# Minibinder mutations against an Acetobacter SDR oxidoreductase, variant by variant

The target is an SDR family NAD(P)-dependent oxidoreductase from Acetobacter, possibly one domain of it.

Target sequence: MSFPEKDSVALVTGASGGIGAAVARHLAEAGCHVILTGRQPASLLALAASLGIARTTVVPADLTDEGDRQSLARHCADRMDVLVHCAGLFLPGPADAGQNATLLEAINVTAPMALSSLCLAAVLKARGQIVFVNSTAALNPAGHAHGAYTASKRALKIAADGLRPTLRGRHVRVLNVFPGRTDTAMQQTVLDSEARTGSRIALLQPDDIARTILYCLGTPRRFELTDIVIRPENA

Starting binder, 80 residues: MSEEEELRELKKKFIKFFGKYMERYMKEKNIDVFTSDELEKLFDELFESFLEFYKKSGEGNLDDILEEFEDFLEKKRRRR

In silico complex, binder last:
């Protein structure tokens, strides 16, 4: 039986963002019921309307708020075949940037890991899959210009890798995805902070990443794709 | 532009308006979650109403027509 199975449920965080919206669209088109979450209700509602098929639930949530995470997890307590963490924050600055580093850790690491824990029973019941959308920044050498952001993404990779062995023999897959520069609003913020502008920078499209994730979700369950790195051609 | 192409362009613009309108609706009604069935029903009702309003408004900037439509909706809601 291929992915998705009948009545599959997917939760997508950061669903109003470029990558999150593309992932949500591809999951809905594949036949999943998709729970769309994020901080901006207007964007989530517009996304749900644009999908054209009545297979979504809109749950606005601040993932740094414990109560919001608990409420969100209850909407999928029966089953969760796919959990896709697309929510993230970019802030420029060095690794020891105090409040920015704390905020980046809260949003990029603590929130996805706490939500994964809350949803784990539902994911185990579905023999499901957890996807962490990370960044090639997590794979760069130390000393990168955006040290606090890079540190948060490295921490996310470490935490996701630590989760995988706790699920050994329990039929849940954990996938890390490392996209390079992608055509999104977040990427424009990165380019502005680097004092770079213009169309000459090669960018991935959100659909490139979404199609890759959908492919990974559909692979035979007797093996596990653990890390996928995606870069623009000639980048 | 064909009638079908025009409808698609109107629908694209309306979807962005719909998202903002429904966000206010959620706050006013203290709604935390929308199922797809509820959202589709509301979208269809509002889009049909918008198409009727659009036909009466004639040609113009679509963003301005949507602002006028929003004012129209506010007047109707106050009478209910």
């Amino acid at each position: 039986m291929s992915f998705p199975e009948k009545d599959s449920v997917a939760l997508v965080t950061g669903a109003s963002g470029g990558i999150g919206a593309a992932v949500a669209r591809h999951l809905a088109e594949a036949g999943c019921h998709v729970i769309l979450t994020g901080r901006q209700p207007a964007s989530l509602l517009a996304l749900a309307a644009s999908l054209g098929i009545a297979r979504t639930t809109v749950v606005p949530a601040d993932l740094t708020d414990e109560g919001d995470r608990q409420s969100l997890a209850r909407h999928c307590a029966d089953r969760m075949d796919v959990l896709v963490h697309c929510a993230g924050l970019f802030l420029p600055g060095p690794a020891d940037a105090g409040q920015n580093a704390t905020l980046l850790e809260a949003i990029n690491v603590t929130a996805p890991m706490a939500l994964s824990s809350l949803c784990l029973a539902a994911v185990l019941k579905a023999r499901g899959q957890i996807v962490f959308v990370n960044s090639t920044a997590a794979l760069n050498p130390a000393g990168h210009a955006h040290g606090a952001y890079t540190a948060s993404k490295r921490a996310l990779k470490i935490a996701a890798d630590g989760l995988r062995p706790t699920l050994r023999g329990r039929h849940v897959r954990v996938l890390n995805v490392f996209p390079g520069r992608t055509d999104t609003a977040m990427q424009q913020t990165v380019l502005d902070s680097e004092a770079r502008t213009g169309s000459r920078i090669a960018l991935l499209q959100p659909d490139d990443i979404a199609r890759t994730i959908l492919y990974c979700l559909g692979t035979p369950r007797r093996f596990e794709l653990t890390d996928i790195v995606i870069r623009p051609e000639n980048a | 532009m064909s009638e079908e192409e025009e409808l698609r362009e109107l629908k694209k613009k309306f979807i962005k308006f719909f998202g903002k309108y429904m966000e206010r609706y959620m706050k006013e009604k203290n709604i935390d979650v929308f199922t797809s069935d509820e959202l589709e029903k509301l979208f269809d009702e509002l889009f049909e109403s918008f198409l009727e309003f659009y036909k009466k408004s004639g040609e113009g900037n679509l963003d301005d027509i949507l602002e006028e439509f929003e004012d129209f909706l506010e007047k109707k809601r106050r009478r209910r």

Structures and binding effects here are all computed, not measured, and any of them could be wrong.

## 1. Glutamate 40 to arginine, lysine 56 to glutamate

The reference here is the starting binder. Its Glu40, on helix 2, only grazed target residues Gly52, Ile53 and Ala54. Lys56, further along the same helix, had no steady target contact.

Re: this pair of mutations on this binder, it is predicted to bind the target more tightly. Arg40 now hydrogen-bonds to the backbone of target Gly52 and Ile53 and rests against Ile53, while Glu56 still touches nothing. Arginine's longer, hydrogen-bonding side chain probably suits this loop, though the two mutations weren't separated. There was a cost: binder Ile15 lost its contact with Ala49, and the Ser36 side chain lost its hydrogen bond to the Ala54 backbone. Both mutations carry forward into the new reference.

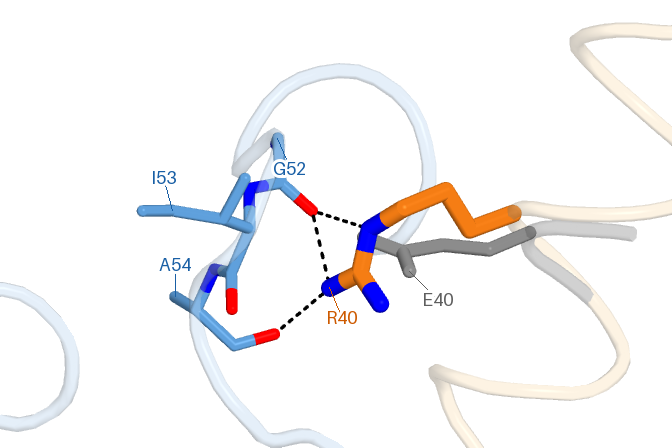
Close-up of glutamate 40 to arginine, with the old side chain in gray, the new one in orange and target residues Gly52, Ile53 and Ala54 in blue. Only one of the repeated predictions is pictured each time, with dashes for its possible hydrogen bonds; the description keeps to bonds found in a majority of the models.

## 2. Isoleucine 15 to methionine, valine 33 to asparagine, serine 36 to threonine

In the reference, Ile15 (helix 1) sat against target Ala46 and Ser50, and Val33 (loop) against Val59 and His75. Ser36, at the start of helix 2, touched Arg55 and Thr56 and hydrogen-bonded to the Thr56 backbone through both its side chain and its own backbone.

Relative to the reference, this triple variant probably binds far worse. The model no longer placed the binder with any confidence, so there are no new contacts to read. Polar asparagine is likely a poor swap for valine beside Val59, but the trio can't be untangled. The reference stays.

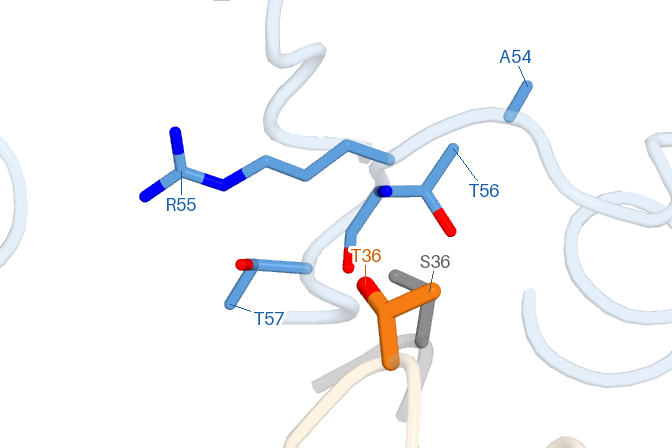
Close-up of serine 36 to threonine, laid onto the earlier design's pose, with target residues Ala54, Arg55, Thr56 and Thr57.

## 3. Methionine 22 to isoleucine, valine 33 to tryptophan, serine 36 to alanine

Met22 (helix 1) covered target Leu45. Val33 and Ser36 held the contacts described above.

With these three mutations in place, the binder plausibly binds the target much worse. Again the predicted placement fell apart. Alanine can't make the side-chain hydrogen bond that Ser36 made, which may have contributed, but so may either of the others. The reference is unchanged.

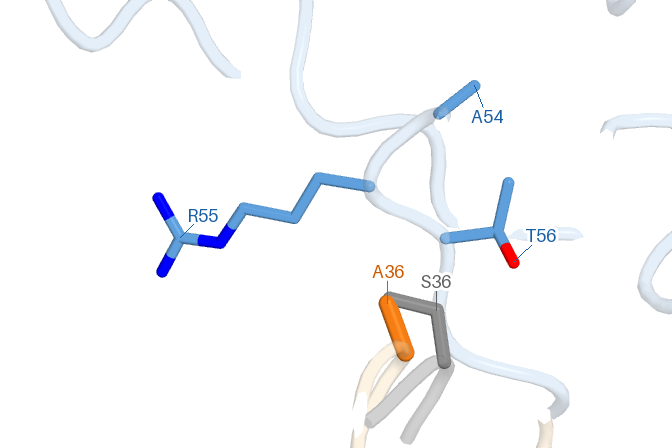
Close-up of serine 36 to alanine, laid onto the earlier design's pose, with target residues Ala54, Arg55 and Thr56.

## 4. Glutamate 23 to arginine, serine 36 to alanine, phenylalanine 43 to tyrosine

Glu23 (helix 1) lay against target Pro41 and Ala42, and Phe43 (helix 2) against Ala49. Ser36 was still bonded to the Thr56 backbone.

Here's the takeaway for this trio: binding is predicted to deteriorate sharply. No trustworthy pose came back. Losing the serine hydroxyl is one possible reason, and the charge reversal at position 23 is another. None of the three is kept.

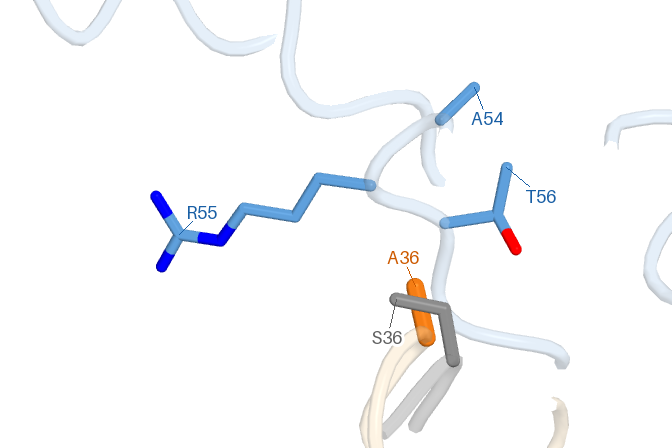
Close-up of serine 36 to alanine, laid onto the earlier design's pose, with target residues Ala54, Arg55 and Thr56.

## 5. Aspartate 32 to tryptophan

Asp32, in the loop between helices 1 and 2, made only glancing contact with target Val58, Val59 and Pro60.

The predicted complex between the target and the aspartate 32 to tryptophan variant binds far less tightly than the reference. Trp32 grazes the same three residues, so its large aromatic ring gained nothing visible. Elsewhere, Arg40 lost its hydrogen bond to the Gly52 backbone. That loss alone hardly accounts for so large a drop, and the contacts don't explain the rest. Asp32 stays.

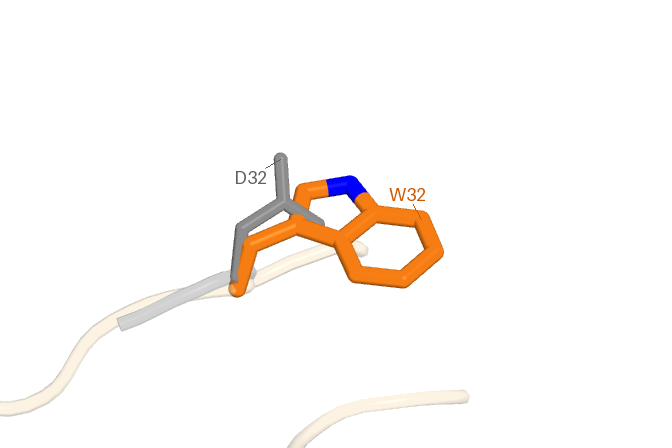
Close-up of aspartate 32 to tryptophan, with no target residue close enough to be drawn.

## 6. Phenylalanine 43 to methionine

Phe43 rested on target Ala49, and here it was changed alone.

So, the phenylalanine 43 to methionine variant versus the reference: the variant is predicted to bind weaker. Met43 still sits on Ala49, so the contact list shows no difference. Losing the aromatic ring may matter, but that is only an inference. Phe43 stays.

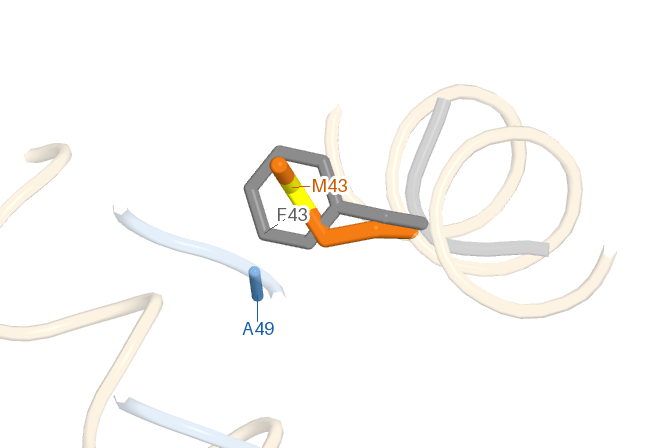
Close-up of phenylalanine 43 to methionine, with target residue Ala49.

## 7. Phenylalanine 34 to methionine

Phe34, in the loop before helix 2, covered target Leu45, and its backbone hydrogen-bonded with the backbone of Val58.

Re: phenylalanine 34 to methionine on this binder, tighter binding to the target is predicted. Met34 keeps both the Leu45 contact and the backbone hydrogen bond. Methionine is flexible and still greasy, which may suit Leu45 better than a rigid ring, though the contacts themselves don't show why. Met34 joins the reference.

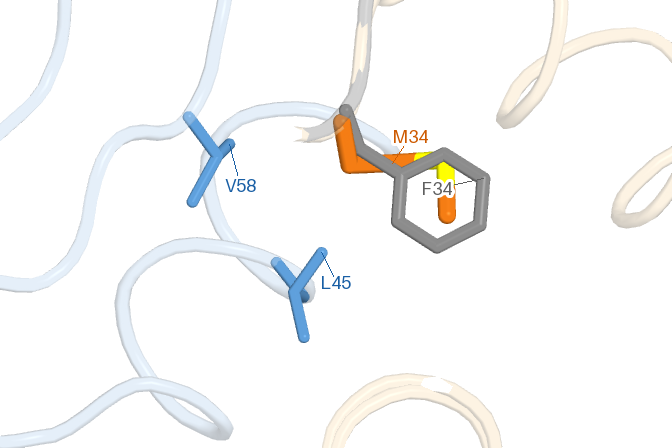
Close-up of phenylalanine 34 to methionine, with target residues Leu45 and Val58.

## 8. Methionine 22 to glutamate, glutamate 23 to asparagine, valine 33 to isoleucine

Met22 covered target Leu45, Glu23 touched Pro41 and Ala42, and Val33 touched Val59 and His75.

Relative to the reference, this triple variant probably binds far worse. The model lost its confident placement. A charged glutamate facing Leu45 is the likeliest problem on chemical grounds, but the other two can't be cleared. The reference stands.

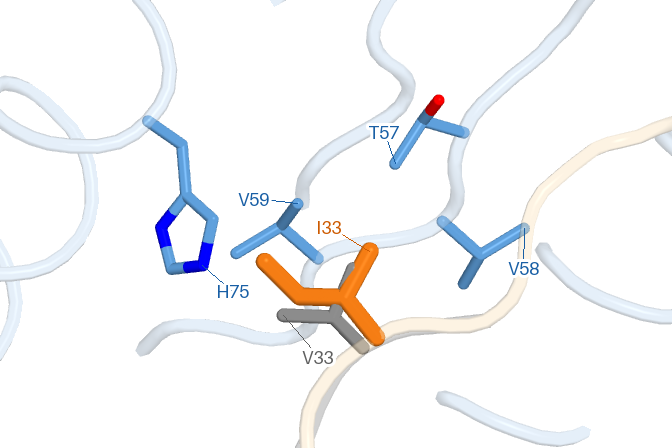
Close-up of valine 33 to isoleucine, laid onto the earlier design's pose, with target residues Thr57, Val58, Val59 and His75.

## 9. Serine 36 to tyrosine

In the current reference, the Ser36 side chain hydrogen-bonded to the backbone of target Ala54 and Thr56, and its backbone paired with that of Thr56. This mutation was made alone.

With serine 36 to tyrosine in place, the binder plausibly binds the target much worse. No dependable pose survived. Tyrosine keeps a hydroxyl but is far bulkier, so size is the probable culprit. Ser36 stays.

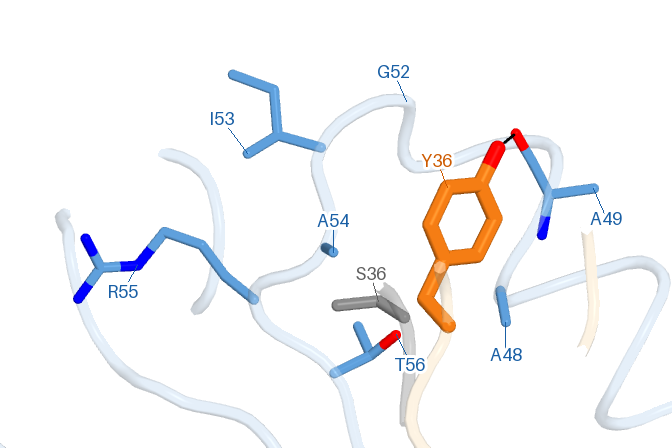
Close-up of serine 36 to tyrosine, with target residues Ala48, Ala49, Gly52, Ile53, Ala54, Arg55 and Thr56.

## 10. Asparagine 30 to glycine, serine 36 to tyrosine

Asn30, in the loop after helix 1, had no steady target contact. Ser36 held the hydrogen bonds just described.

Here's the takeaway for this pair: binding is predicted to deteriorate badly. The pose was lost once more. The tyrosine alone had already done that, so this says little about glycine 30, except that it brought no rescue. Neither mutation is kept.

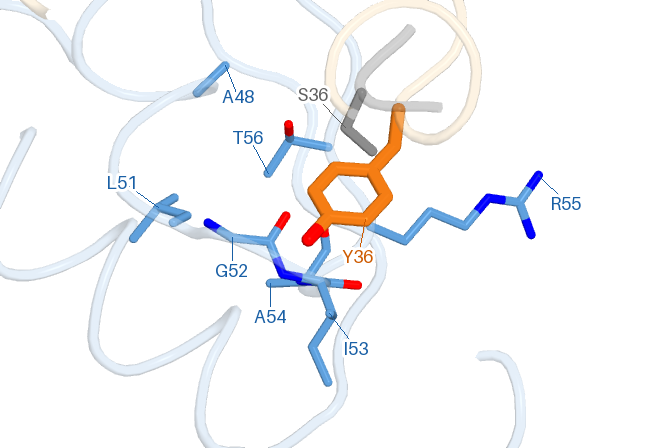
Close-up of serine 36 to tyrosine, laid onto the earlier design's pose, with target residues Ala48, Leu51, Gly52, Ile53, Ala54, Arg55 and Thr56.

## 11. Serine 2 to threonine, lysine 20 to arginine

Ser2, near the binder's start, touched nothing on the target. Lys20 (helix 1) just brushed target Ala42.

The predicted complex between the target and this double variant binds about as tightly as the reference. Thr2 is still free and Arg20 still just brushes Ala42. Both swaps are conservative, and the positive charge at 20 is preserved, which fits the flat result. The reference is left as it was.

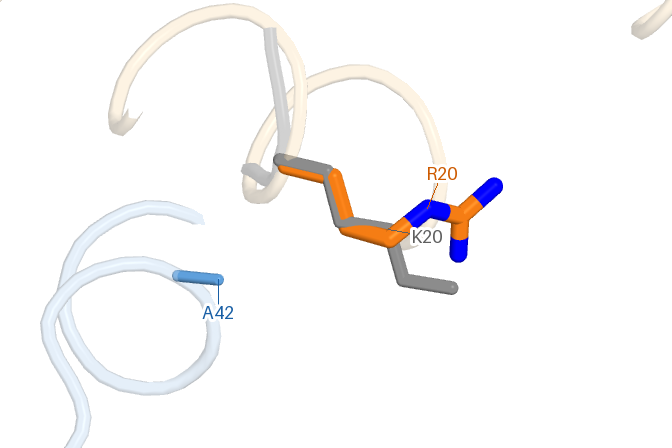
Close-up of lysine 20 to arginine, with target residue Ala42.

## 12. Phenylalanine 18 to histidine, aspartate 32 to glutamate, leucine 39 to arginine

Phe18 (helix 1) sat on target Ala49, Asp32 grazed Val58, Val59 and Pro60, and Leu39 (helix 2) was buried against Leu45, Ala48 and Ala49.

So, this triple variant versus the reference: the variant is predicted to bind far weaker. There was no confident pose to inspect. Putting a charged arginine where leucine met three greasy residues is a likely cause, though not an isolated one. All three are dropped.

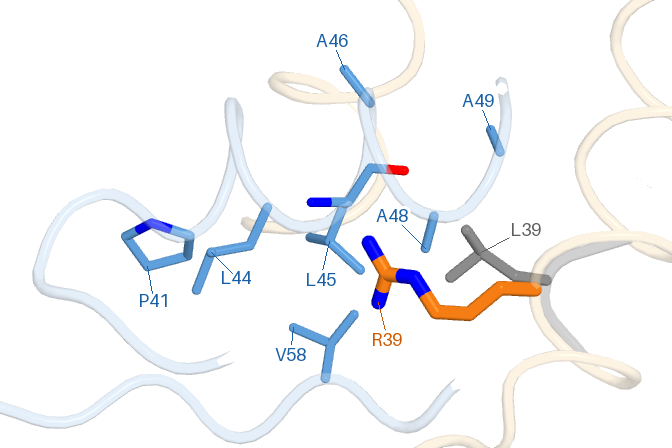
Close-up of leucine 39 to arginine, laid onto the earlier design's pose, with target residues Pro41, Leu44, Leu45, Ala46, Ala48, Ala49 and Val58.

## 13. Aspartate 32 to asparagine, methionine 34 to leucine, phenylalanine 43 to valine

Asp32 made its glancing contacts, Met34 covered target Leu45 with its backbone bonded to Val58, and Phe43 sat on Ala49.

Re: these three mutations on this binder, it is predicted to bind the target far more loosely. The placement became unreliable. Valine is much smaller than phenylalanine and may leave Ala49 poorly covered, but the blame can't be divided. The reference holds.

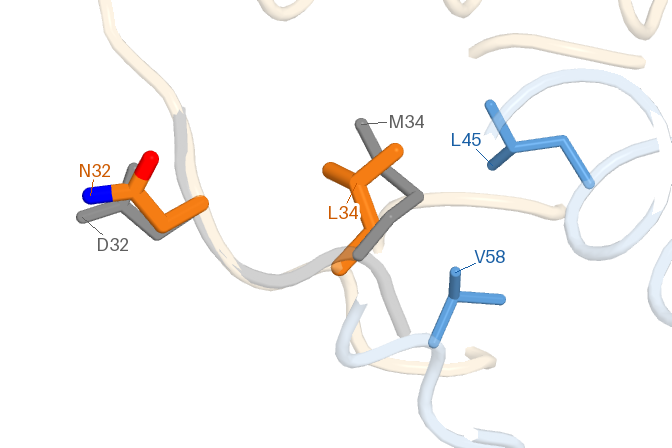
Close-up of methionine 34 to leucine and aspartate 32 to asparagine, with target residues Leu45 and Val58.

## 14. Lysine 55 to glutamate

Lys55, on helix 2, had no steady target contact.

Relative to the reference, lysine 55 to glutamate probably binds about the same. Glu55 touches nothing either, so even a reversed charge seems to matter little at this distance from the target. The mutation is not carried forward.

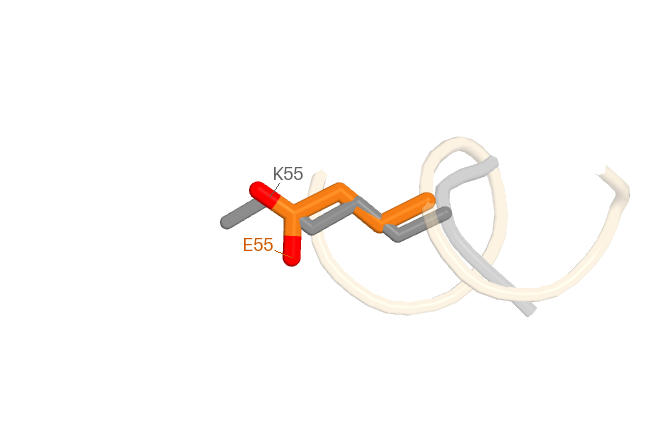
Close-up of lysine 55 to glutamate, with no target residue close enough to be drawn.

## 15. Lysine 20 to aspartate, methionine 26 to leucine, leucine 39 to serine

Lys20 brushed target Ala42, Met26 (helix 1) covered Leu45, and Leu39 met Leu45, Ala48 and Ala49.

With this trio in place, the binder plausibly binds the target much worse. The confident pose disappeared. Serine is small and polar, so it would likely give up much of leucine's greasy contact, but the other two changes came along with it. The reference remains.

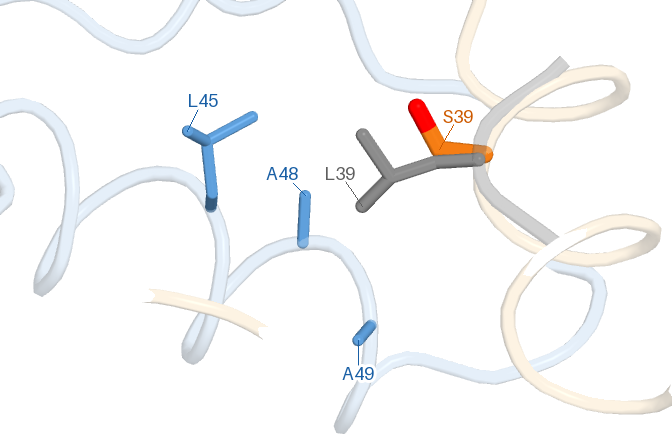
Close-up of leucine 39 to serine, laid onto the earlier design's pose, with target residues Leu45, Ala48 and Ala49.

## 16. Lysine 11 to arginine, aspartate 32 to serine, phenylalanine 69 to tyrosine

Lys11 (helix 1) and Phe69 (helix 3) had no steady target contact. Asp32 grazed target Val58, Val59 and Pro60.

Here's the takeaway for this trio: binding is predicted to improve. Ser32 grazes the same three residues, and Arg11 and Tyr69 remain clear of the target. The contacts therefore don't explain the gain. Removing a charge beside two valines and a proline could help, but nothing isolates it. All three mutations are adopted.

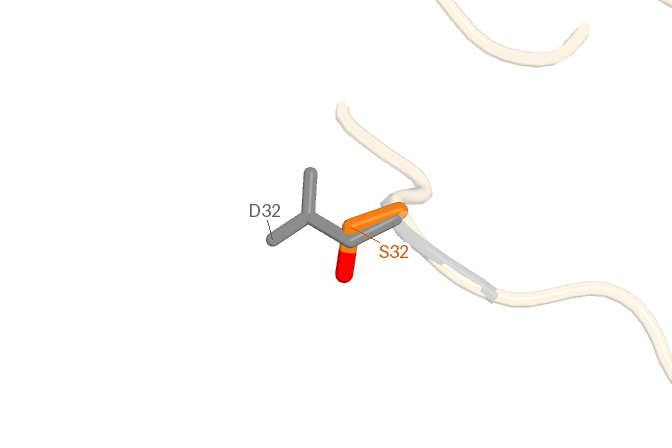
Close-up of aspartate 32 to serine, with no target residue close enough to be drawn.

## The best design

That last variant is the overall best, predicted to bind far better than the starting binder. It carries arginine 11, serine 32, methionine 34, arginine 40, glutamate 56 and tyrosine 69.

Final binder: MSEEEELRELRKKFIKFFGKYMERYMKEKNISVMTSDELRKLFDELFESFLEFYKESGEGNLDDILEEYEDFLEKKRRRR

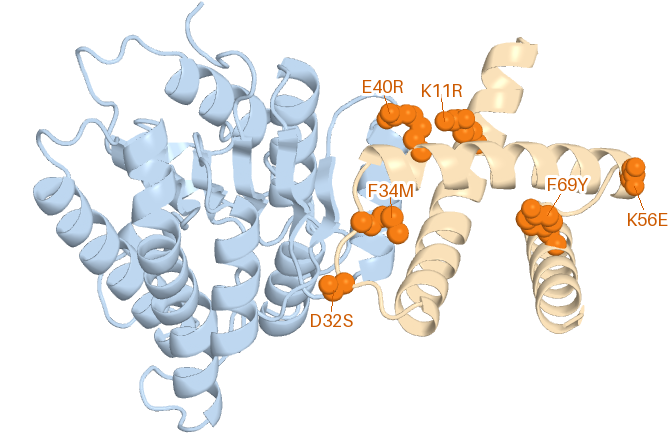
The whole final complex, with the target in pale blue, the binder in pale orange and the side chains that differ from the start as orange spheres.

## What this target wants from a binder

The predictions favor a greasy face on the binder. Ile15, Phe18, Met22, Met26, Met34, Leu39 and Phe43 cover the target's Leu45, Ala46, Ala48, Ala49 and Ser50, while Val33 covers Val59 and His75. Polar or charged replacements at 18, 22, 33 and 39 appeared only in variants that fell far behind, always in company, so they are best avoided rather than proven harmful. Even greasy swaps at 15, 22, 26 and 33 came only in failing groups.

Position 34 favors methionine over phenylalanine, and 43 favors phenylalanine over methionine, each tested alone. Position 36 favors a small serine that can hydrogen-bond to the target's backbone at Ala54 and Thr56. Tyrosine failed there by itself, and threonine and alanine failed in groups. Arginine at 40 looks useful for reaching the Gly52 loop, though it arrived with glutamate 56. Glu23, against target Pro41 and Ala42, is best left alone, since both replacements sat in failing groups.

At 32, avoid tryptophan; serine is acceptable, with its own contribution unresolved. Positions clear of the target, such as 2 and 55, seem tolerant and offer little to gain.